A nanobody against a BolA protein, one step at a time

Target, a BolA protein from a chytrid fungus (Chytridiomycetes), numbered from its first residue: MPGPMYSRIEEKLRTALQPTTLEIVDDSAKHKGHAAMRGVTGGETHFRVTAVSPKFEGKPAVQRHKLVYEILDQELKNGLHALSITAKTPAEYQKLQGS
Starting nanobody, numbered sequentially from its first residue: QVQLVESGGGLVQPGGSLRLSCAASGSISSVLRRGWYRQAPGKQRELVAHIDSSGKTDYADSVKGRFTISRDNAKNTVYLQMNSLKPEDTAVYYCNEMRMYFSADGSTMTIGPASWGQGTQVTVSS

Every structure and every outcome described here was computed, by predicting the complex and judging its binding interface, and none was measured in a laboratory.

The first step made four mutations to the starting nanobody, which served as the first working design: Asp58Trp in the second binding loop (CDR2), and Met98Lys, Ser107Thr and Pro113Val in the third (CDR3). Predicted affinity was lower, so the working design stayed as it was. Before the change, Asp58 formed a salt bridge, a pairing of opposite charges, with the target's Lys77, and Ser107 lay against the target's Lys88. Met98 and Pro113 made only slight contact around the target's His81. The model could not place the mutated loops reliably against the target, so no new contacts can be read. One likely contributor is Asp58Trp, since tryptophan has no negative charge to offer Lys77, but the four mutations were not separated.

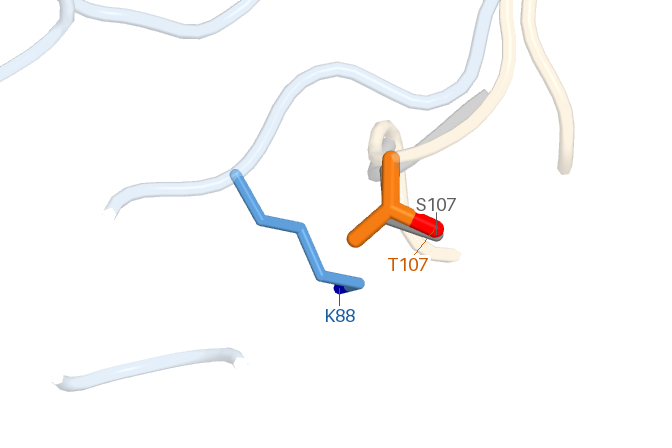
Close-up of Ser107Thr beside the target's Lys88, with the old side chain in gray, the new one in orange and the target's residue in blue. Each close-up shows one of several predicted models, with close polar atoms joined by dashes; the description keeps to bonds found in a majority of the models.

The second step joined Asp58His, Phe102Asn, Ser107Phe and Met109Ile, the last three all in CDR3. Predicted binding was essentially unchanged, and the mutations were not carried forward. His58 kept only a slight contact with the target's Lys77 in place of the salt bridge. Phe102 had packed against the target's Val62 and His65, while Asn102 held no steady contact. On the other side of the ledger, Phe107 gained backbone pairing with the target's Ala87 and packed against Lys88 and Glu92. Ile109 kept what Met109 had: packing on His65 and Ile85, and backbone pairing with Ile85. The large new side chain at 107 may have offset the losses at 58 and 102.

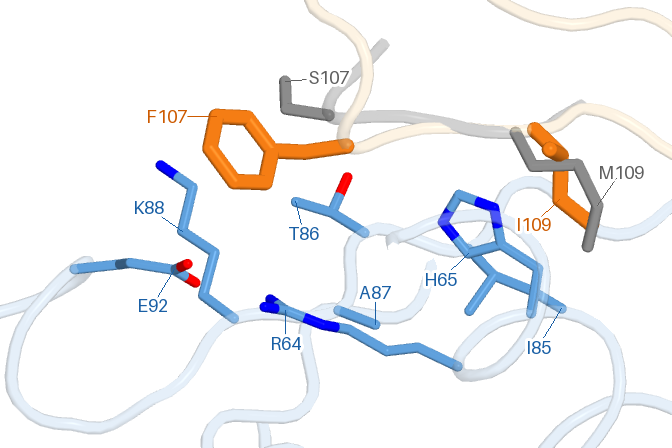
Close-up of Ser107Phe and Met109Ile, with the target's Arg64, His65, Ile85, Thr86, Ala87, Lys88 and Glu92.

Next came Arg33Gly, in the first binding loop (CDR1), together with Thr110Asp in CDR3. The modelled interaction was about as strong as before, and the working design did not change. The Arg33 side chain had hydrogen-bonded to the backbone of the target's Leu76, and Gly33, with no side chain, only grazed Tyr69. Asp110 gained a hydrogen bond to the target's Ser84, where Thr110 had made only slight contact. Two unmutated binder residues also shifted, with Leu47 now packing on Lys77 and Ile111 on Leu83 and Ile85. The polar contact gained at 110 plausibly balanced the one lost at 33.

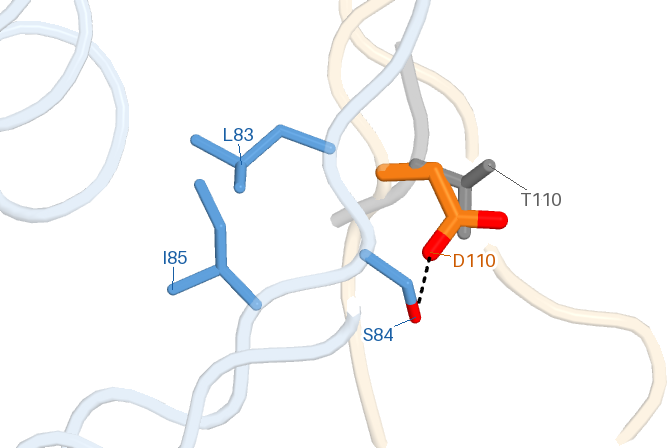
Close-up of Thr110Asp, with the target's Leu83, Ser84 and Ile85.

The fourth step was a single mutation, Met109Leu. It was predicted to leave binding about where it was, and it was not adopted. Leu109 still packed on the target's His65 and kept its backbone pairing with Ile85, although its side chain no longer packed on Ile85. Both residues are greasy and similar in size, which fits the small effect.

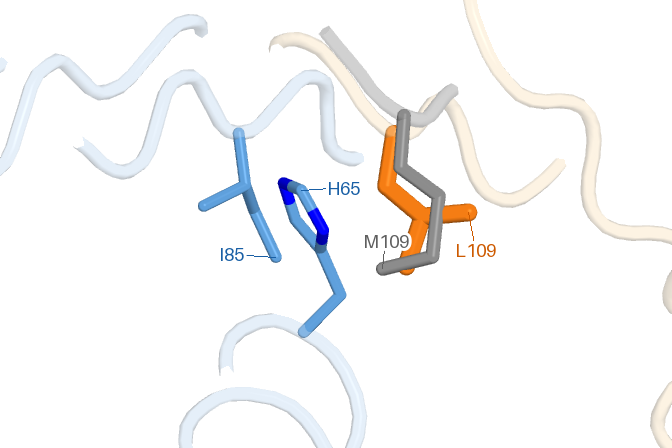
Close-up of Met109Leu, with the target's His65 and Ile85.

The fifth step repeated Met109Leu and added Tyr101Ser, also in CDR3. Predicted binding was improved, and both mutations entered the working design. Leu109 now packed on the target's Tyr69 as well as His65, with the backbone pairing to Ile85 intact. Neither Tyr101 nor Ser101 held a steady contact with the target. Since Met109Leu had made no clear difference alone, the gain seems to depend on Tyr101Ser or on the pair together, but the contacts do not show how.

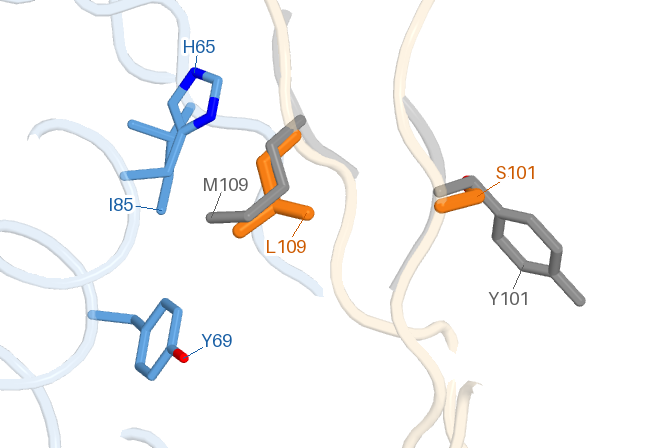
Close-up of Met109Leu and Tyr101Ser, with the target's His65, Tyr69 and Ile85.

Step six paired Ser107Val with Leu109Met, which put the original methionine back at 109. The modelled interaction got weaker, and the working design kept Ser107 and Leu109. There, the backbone of Ser107 hydrogen-bonded to the target's His65, while Leu109 packed on His65 and Tyr69. With both mutations in place, the loop had no trustworthy position in the model. Because methionine and leucine had scored alike in the single swap, Ser107Val may be the larger part of the problem, though this step cannot prove it.

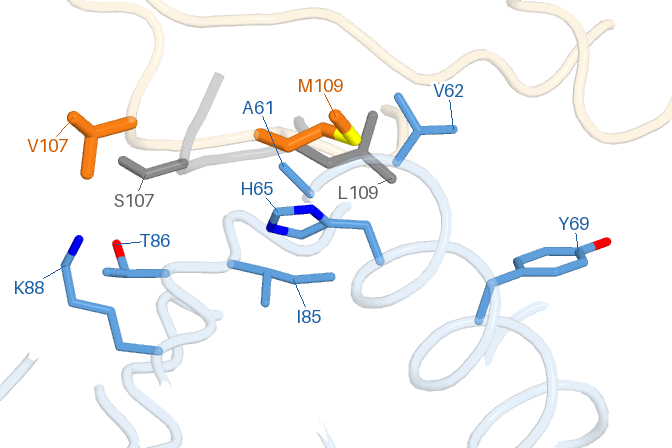
Close-up of Leu109Met and Ser107Val, with the target's Ala61, Val62, His65, Tyr69, Ile85, Thr86 and Lys88.

The seventh step changed two neighbors in CDR1, Leu32Ser and Arg33Glu. The pair was predicted to diminish binding and was set aside. Leu32 had packed on the target's Tyr69, and Ser32 made no steady contact. Arg33, which had been lying against Leu76, gave way to a glutamate that hydrogen-bonded to Tyr69 and packed on it. That new contact evidently did not make up the difference, perhaps because serine is too small and polar to replace leucine against an aromatic ring.

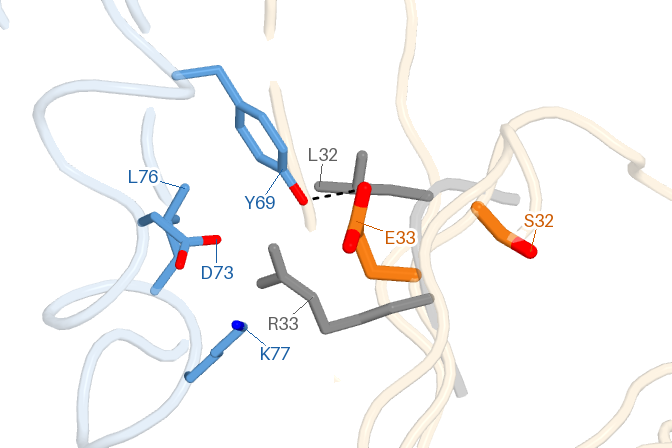
Close-up of Arg33Glu and Leu32Ser, with the target's Tyr69, Asp73, Leu76 and Lys77.

The eighth step was Leu109Asn alone. Predicted affinity was much lower, and Leu109 stayed. In the working design Leu109 packed on the target's His65 and Tyr69 and paired through its backbone with Ile85. The model gave Asn109 no dependable placement, so the fate of those contacts is unknown. The likely reason for the drop is that asparagine is polar where a greasy side chain had been packing, and here no other mutation shares the blame.

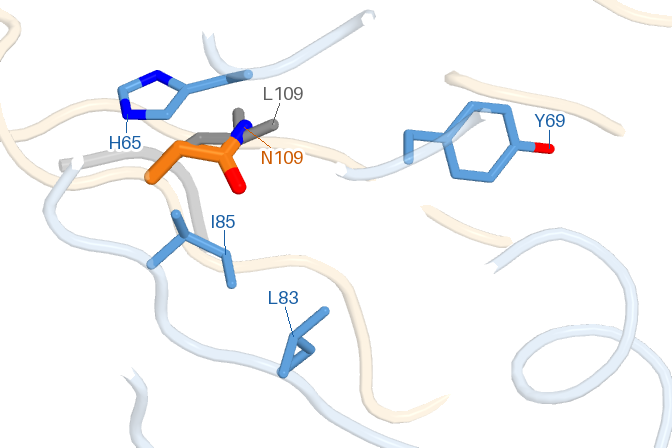
Close-up of Leu109Asn, with the target's His65, Tyr69, Leu83 and Ile85.

Step nine combined Ser107Gly with Ala114Thr, near the end of CDR3. Predicted binding was reduced, and neither mutation was kept. On paper the contacts looked no poorer: the backbone of residue 107 still hydrogen-bonded to the target's His65, and Thr114 gained backbone pairing with His81, which Ala114 had only brushed. The contacts therefore do not explain this result.

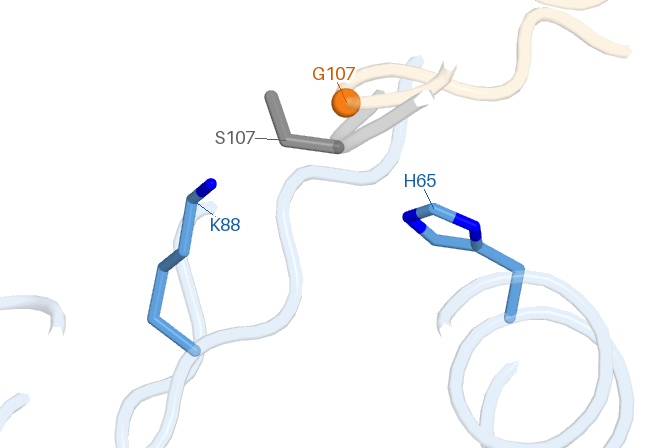
Close-up of Ser107Gly, with the target's His65 and Lys88.

Step ten was one mutation in CDR1, Leu32Phe. It was predicted to boost binding by a large margin, and Phe32 joined the working design. Leu32 had packed on the target's Tyr69 alone, whereas Phe32 packed on both Tyr69 and Leu76, two neighbors on the same helical face. The broader aromatic ring probably covers more of this greasy patch. As a single change, it can be credited with the whole gain.

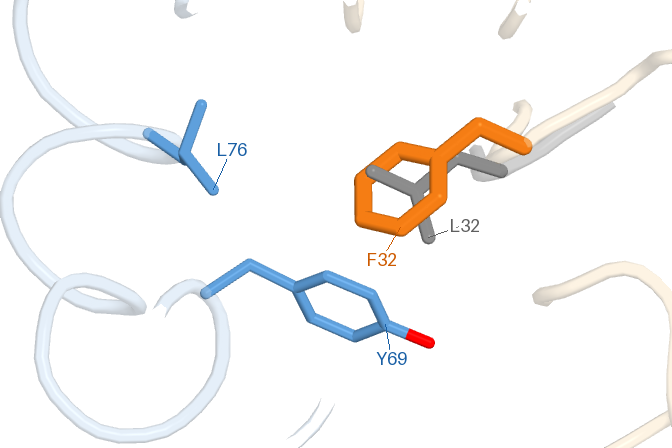
Close-up of Leu32Phe, with the target's Tyr69 and Leu76.

Step eleven brought together Arg33Gly, Met98Lys, Ser107Asp and Pro113Asp. The modelled interaction got stronger, and all four mutations were carried forward. One contact was given up, the salt bridge between Arg33 and the target's Asp73. Several were gained. The Lys98 side chain hydrogen-bonded to the backbone of Leu76 and Leu80 while still packing on His81, as Met98 had. Asp107 kept the backbone hydrogen bond to His65 and added a salt bridge with Lys88. Asp113 formed backbone pairing with His81 and packed on it. Elsewhere, Met100 now packed on Tyr69, while the binder's Lys56 came near the target's Lys77, a meeting of like charges. A negative charge facing Lys88 is a plausible part of the gain, but the four contributions cannot be told apart.

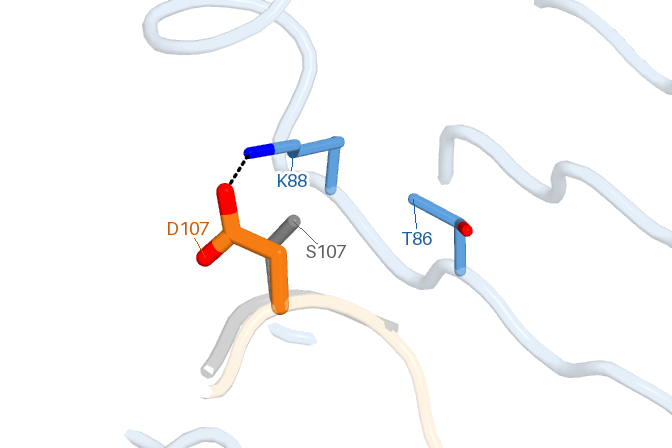
Close-up of Ser107Asp, with the target's Thr86 and Lys88.

Thr108Ser and Leu109Glu made up the twelfth step. Predicted affinity was far lower, and the working design was left alone. Thr108 had hydrogen-bonded to the target's Thr86, and Ser108 only packed against it. Glu109 kept the packing on His65 and Tyr69 and the backbone pairing with Ile85, and even added a hydrogen bond to Tyr69. Away from the mutations, Phe32 lost its packing on Leu76 and Lys98 lost its packing on His81, while Lys56 no longer sat close to Lys77. A charged side chain may be costly in a spot where leucine packed, although Thr108Ser could have contributed.

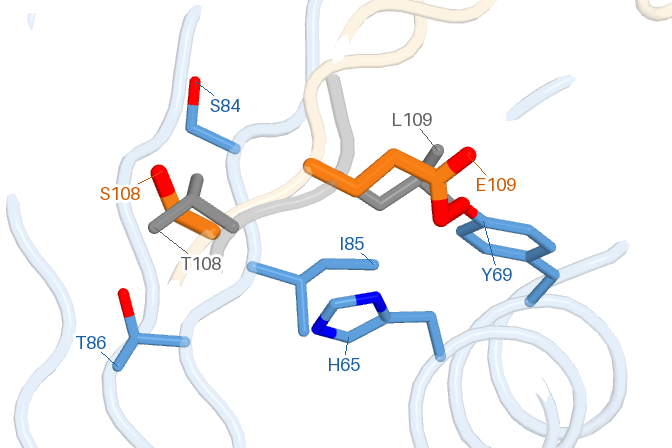
Close-up of Leu109Glu and Thr108Ser, with the target's His65, Tyr69, Ser84, Ile85 and Thr86.

The following step tried Ser54Asp in CDR2 with Phe102Tyr in CDR3. Predicted binding held level, and the mutations were not taken up. Ser54 had touched nothing steadily, and Asp54 formed a salt bridge with the target's Lys66. Phe102 had packed on His65, and Tyr102 packed on both Val62 and His65. Tyrosine keeps the aromatic ring, which may be why position 102 accepted it, but the contacts do not explain why the added salt bridge brought no visible benefit.

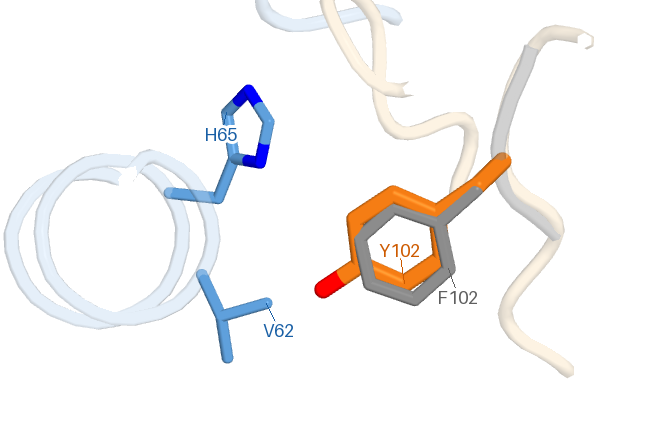
Close-up of Phe102Tyr, with the target's Val62 and His65.

Step fourteen altered Val31Ile in CDR1 and Asp52Ser in CDR2. The predicted strength of binding barely moved, and the working design continued without them. None of the four side chains, old or new, held a steady contact with the target. Positions this far from the partner would be expected to have little direct influence.

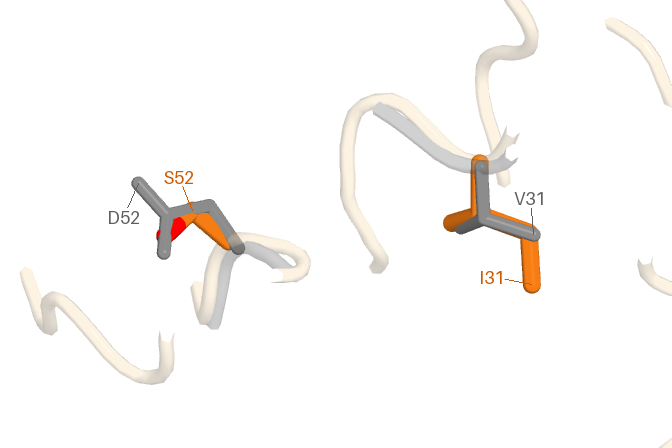
Close-up of Asp52Ser and Val31Ile, where no target residue is close enough to be drawn.

Step fifteen made four mutations at once: Lys56Gly, Asp58Ser, Asp107Asn and Ile111Asp. Together they were predicted to weaken binding severely, and all were rejected. In the working design, Lys56 formed a salt bridge with the target's Asp73, Asp58 one with Lys77, and Asp107 one with Lys88. Lys56 also sat near Lys77, and Asp58 near Asp73, so each had a like charge close by. Ile111 packed on Tyr69 and Leu76 and paired through its backbone with Leu83. The mutated binder had no reliable position in the model. The step removed three charged partners and put a charge where a greasy side chain had packed, and any of these could have done the damage.

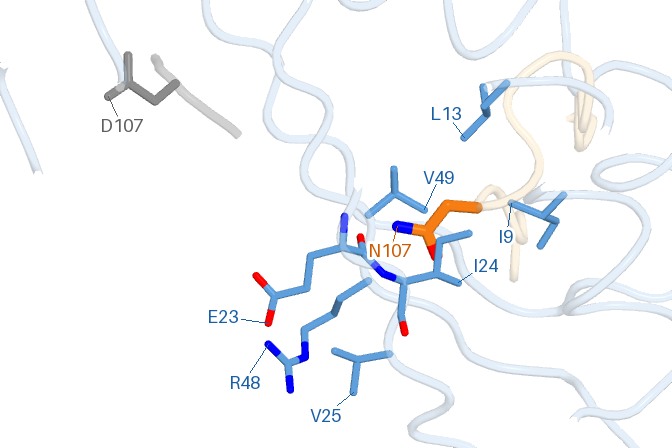
Close-up of Asp107Asn, with the variant laid onto the earlier design's pose and the target's Ile9, Leu13, Glu23, Ile24, Val25, Arg48 and Val49 drawn.

Step sixteen tested Ile111Val alone. The modelled interaction got weaker, so Ile111 stayed. Val111 kept the packing on the target's Tyr69 and Leu76 and the backbone pairing with Leu83. The differences lay elsewhere: Phe32 lost its packing on Tyr69, and Lys98 lost both its hydrogen bond to the backbone of Leu76 and its packing on His81. New contacts from Leu109 to Tyr69 and from Thr110 to Ser84 did not compensate. Valine is slightly smaller than isoleucine, and the neighbors may have settled less well around it.

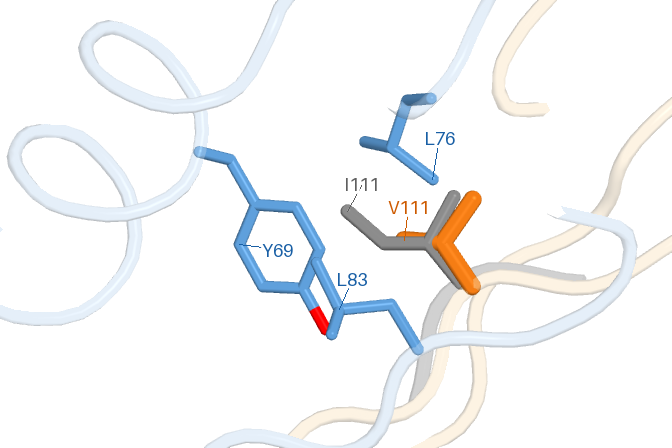
Close-up of Ile111Val, with the target's Tyr69, Leu76 and Leu83.

Step seventeen assembled Phe32Leu, Lys56Val, Gly106Ser and Ile111Arg. Predicted affinity fell steeply, and nothing was carried forward. Phe32 and Ile111 had both packed on the target's Tyr69 and Leu76, Lys56 had paired with Asp73, and Gly106 had made slight contact with Ala61 and His65. The model found no convincing placement for the changed residues. Bringing a charged arginine to a greasy patch while shrinking the aromatic residue beside it is a likely cause, though the shares cannot be divided.

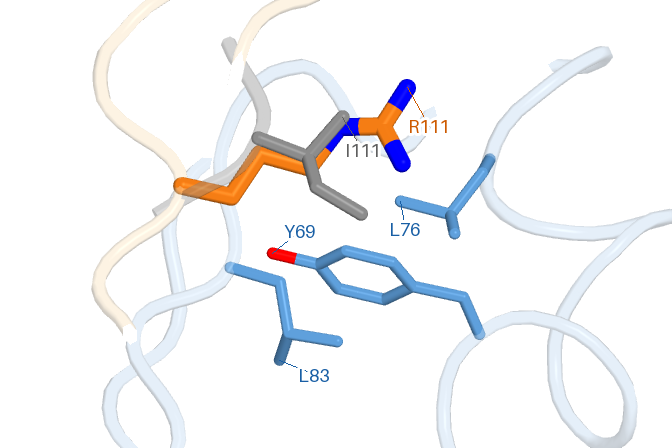
Close-up of Ile111Arg, with the target's Tyr69, Leu76 and Leu83.

Step eighteen was Asp113Leu alone. Predicted binding was reduced, and Asp113 was retained. Leu113 showed the same contacts as Asp113, backbone pairing with the target's His81 and packing on it, so the contacts do not account for the loss. The missing negative charge is one possible reason.

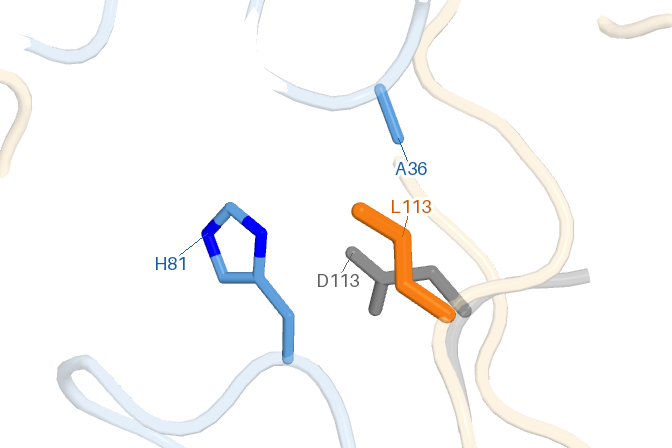
Close-up of Asp113Leu, with the target's Ala36 and His81.

The best design overall was therefore the one reached at step eleven. It carries Leu32Phe, Arg33Gly, Met98Lys, Tyr101Ser, Ser107Asp, Met109Leu and Pro113Asp, and its predicted affinity is far higher than that of the starting nanobody.

Best design: QVQLVESGGGLVQPGGSLRLSCAASGSISSVFGRGWYRQAPGKQRELVAHIDSSGKTDYADSVKGRFTISRDNAKNTVYLQMNSLKPEDTAVYYCNEKRMSFSADGDTLTIGDASWGQGTQVTVSS

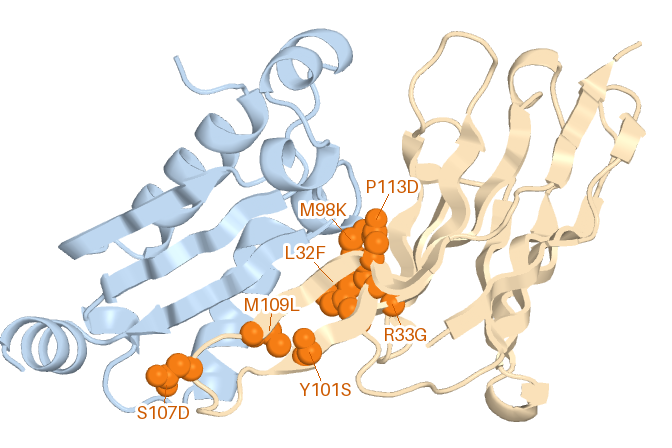
The whole complex, with the target in pale blue, the binder in pale orange and the side chains that differ from the starting nanobody shown as orange spheres.

What the predictions favor for this target is a greasy core with charges placed around it. The core lies over the target's Tyr69, Leu76 and His65 and is served by binder positions 32, 109 and 111. Position 32 favors phenylalanine, clearly better than leucine in a direct swap, while serine appeared only in a weaker pair. Position 109 favors leucine or methionine. Asparagine there was strongly unfavorable by itself, and glutamate was too in company with Thr108Ser. Position 111 favors isoleucine: even valine was weaker, and aspartate and arginine appeared only in combinations that fared very badly.

Around that core, the target offers Lys77, Lys88 and Asp73 as charged partners. Aspartate at 107 can pair with Lys88, aspartate at 58 with Lys77, and lysine at 56 with Asp73. Support for these is less direct, because they were only ever changed alongside other residues, and one combination that lost Asp58 held level. Aspartate at 113 was favored over leucine in a clean comparison, even though the contacts did not say why. Lysine at 98 reaches the backbone of Leu76 and Leu80 in the best design, but it also appeared in a weaker combination, so its value may depend on its surroundings.

Other positions look more forgiving. Glycine at 33 was tolerated in both combinations that included it, and tyrosine at 102 kept the aromatic contact with His65 without a visible cost. Changes at 31 and 52, away from the target, made little difference. The main things to avoid are polar or charged side chains at 109 and, more tentatively, at 111, along with any loss of bulk at 32. A longer list of contacts is not a safe guide either, since some variants kept or gained contacts and were still predicted to bind less well.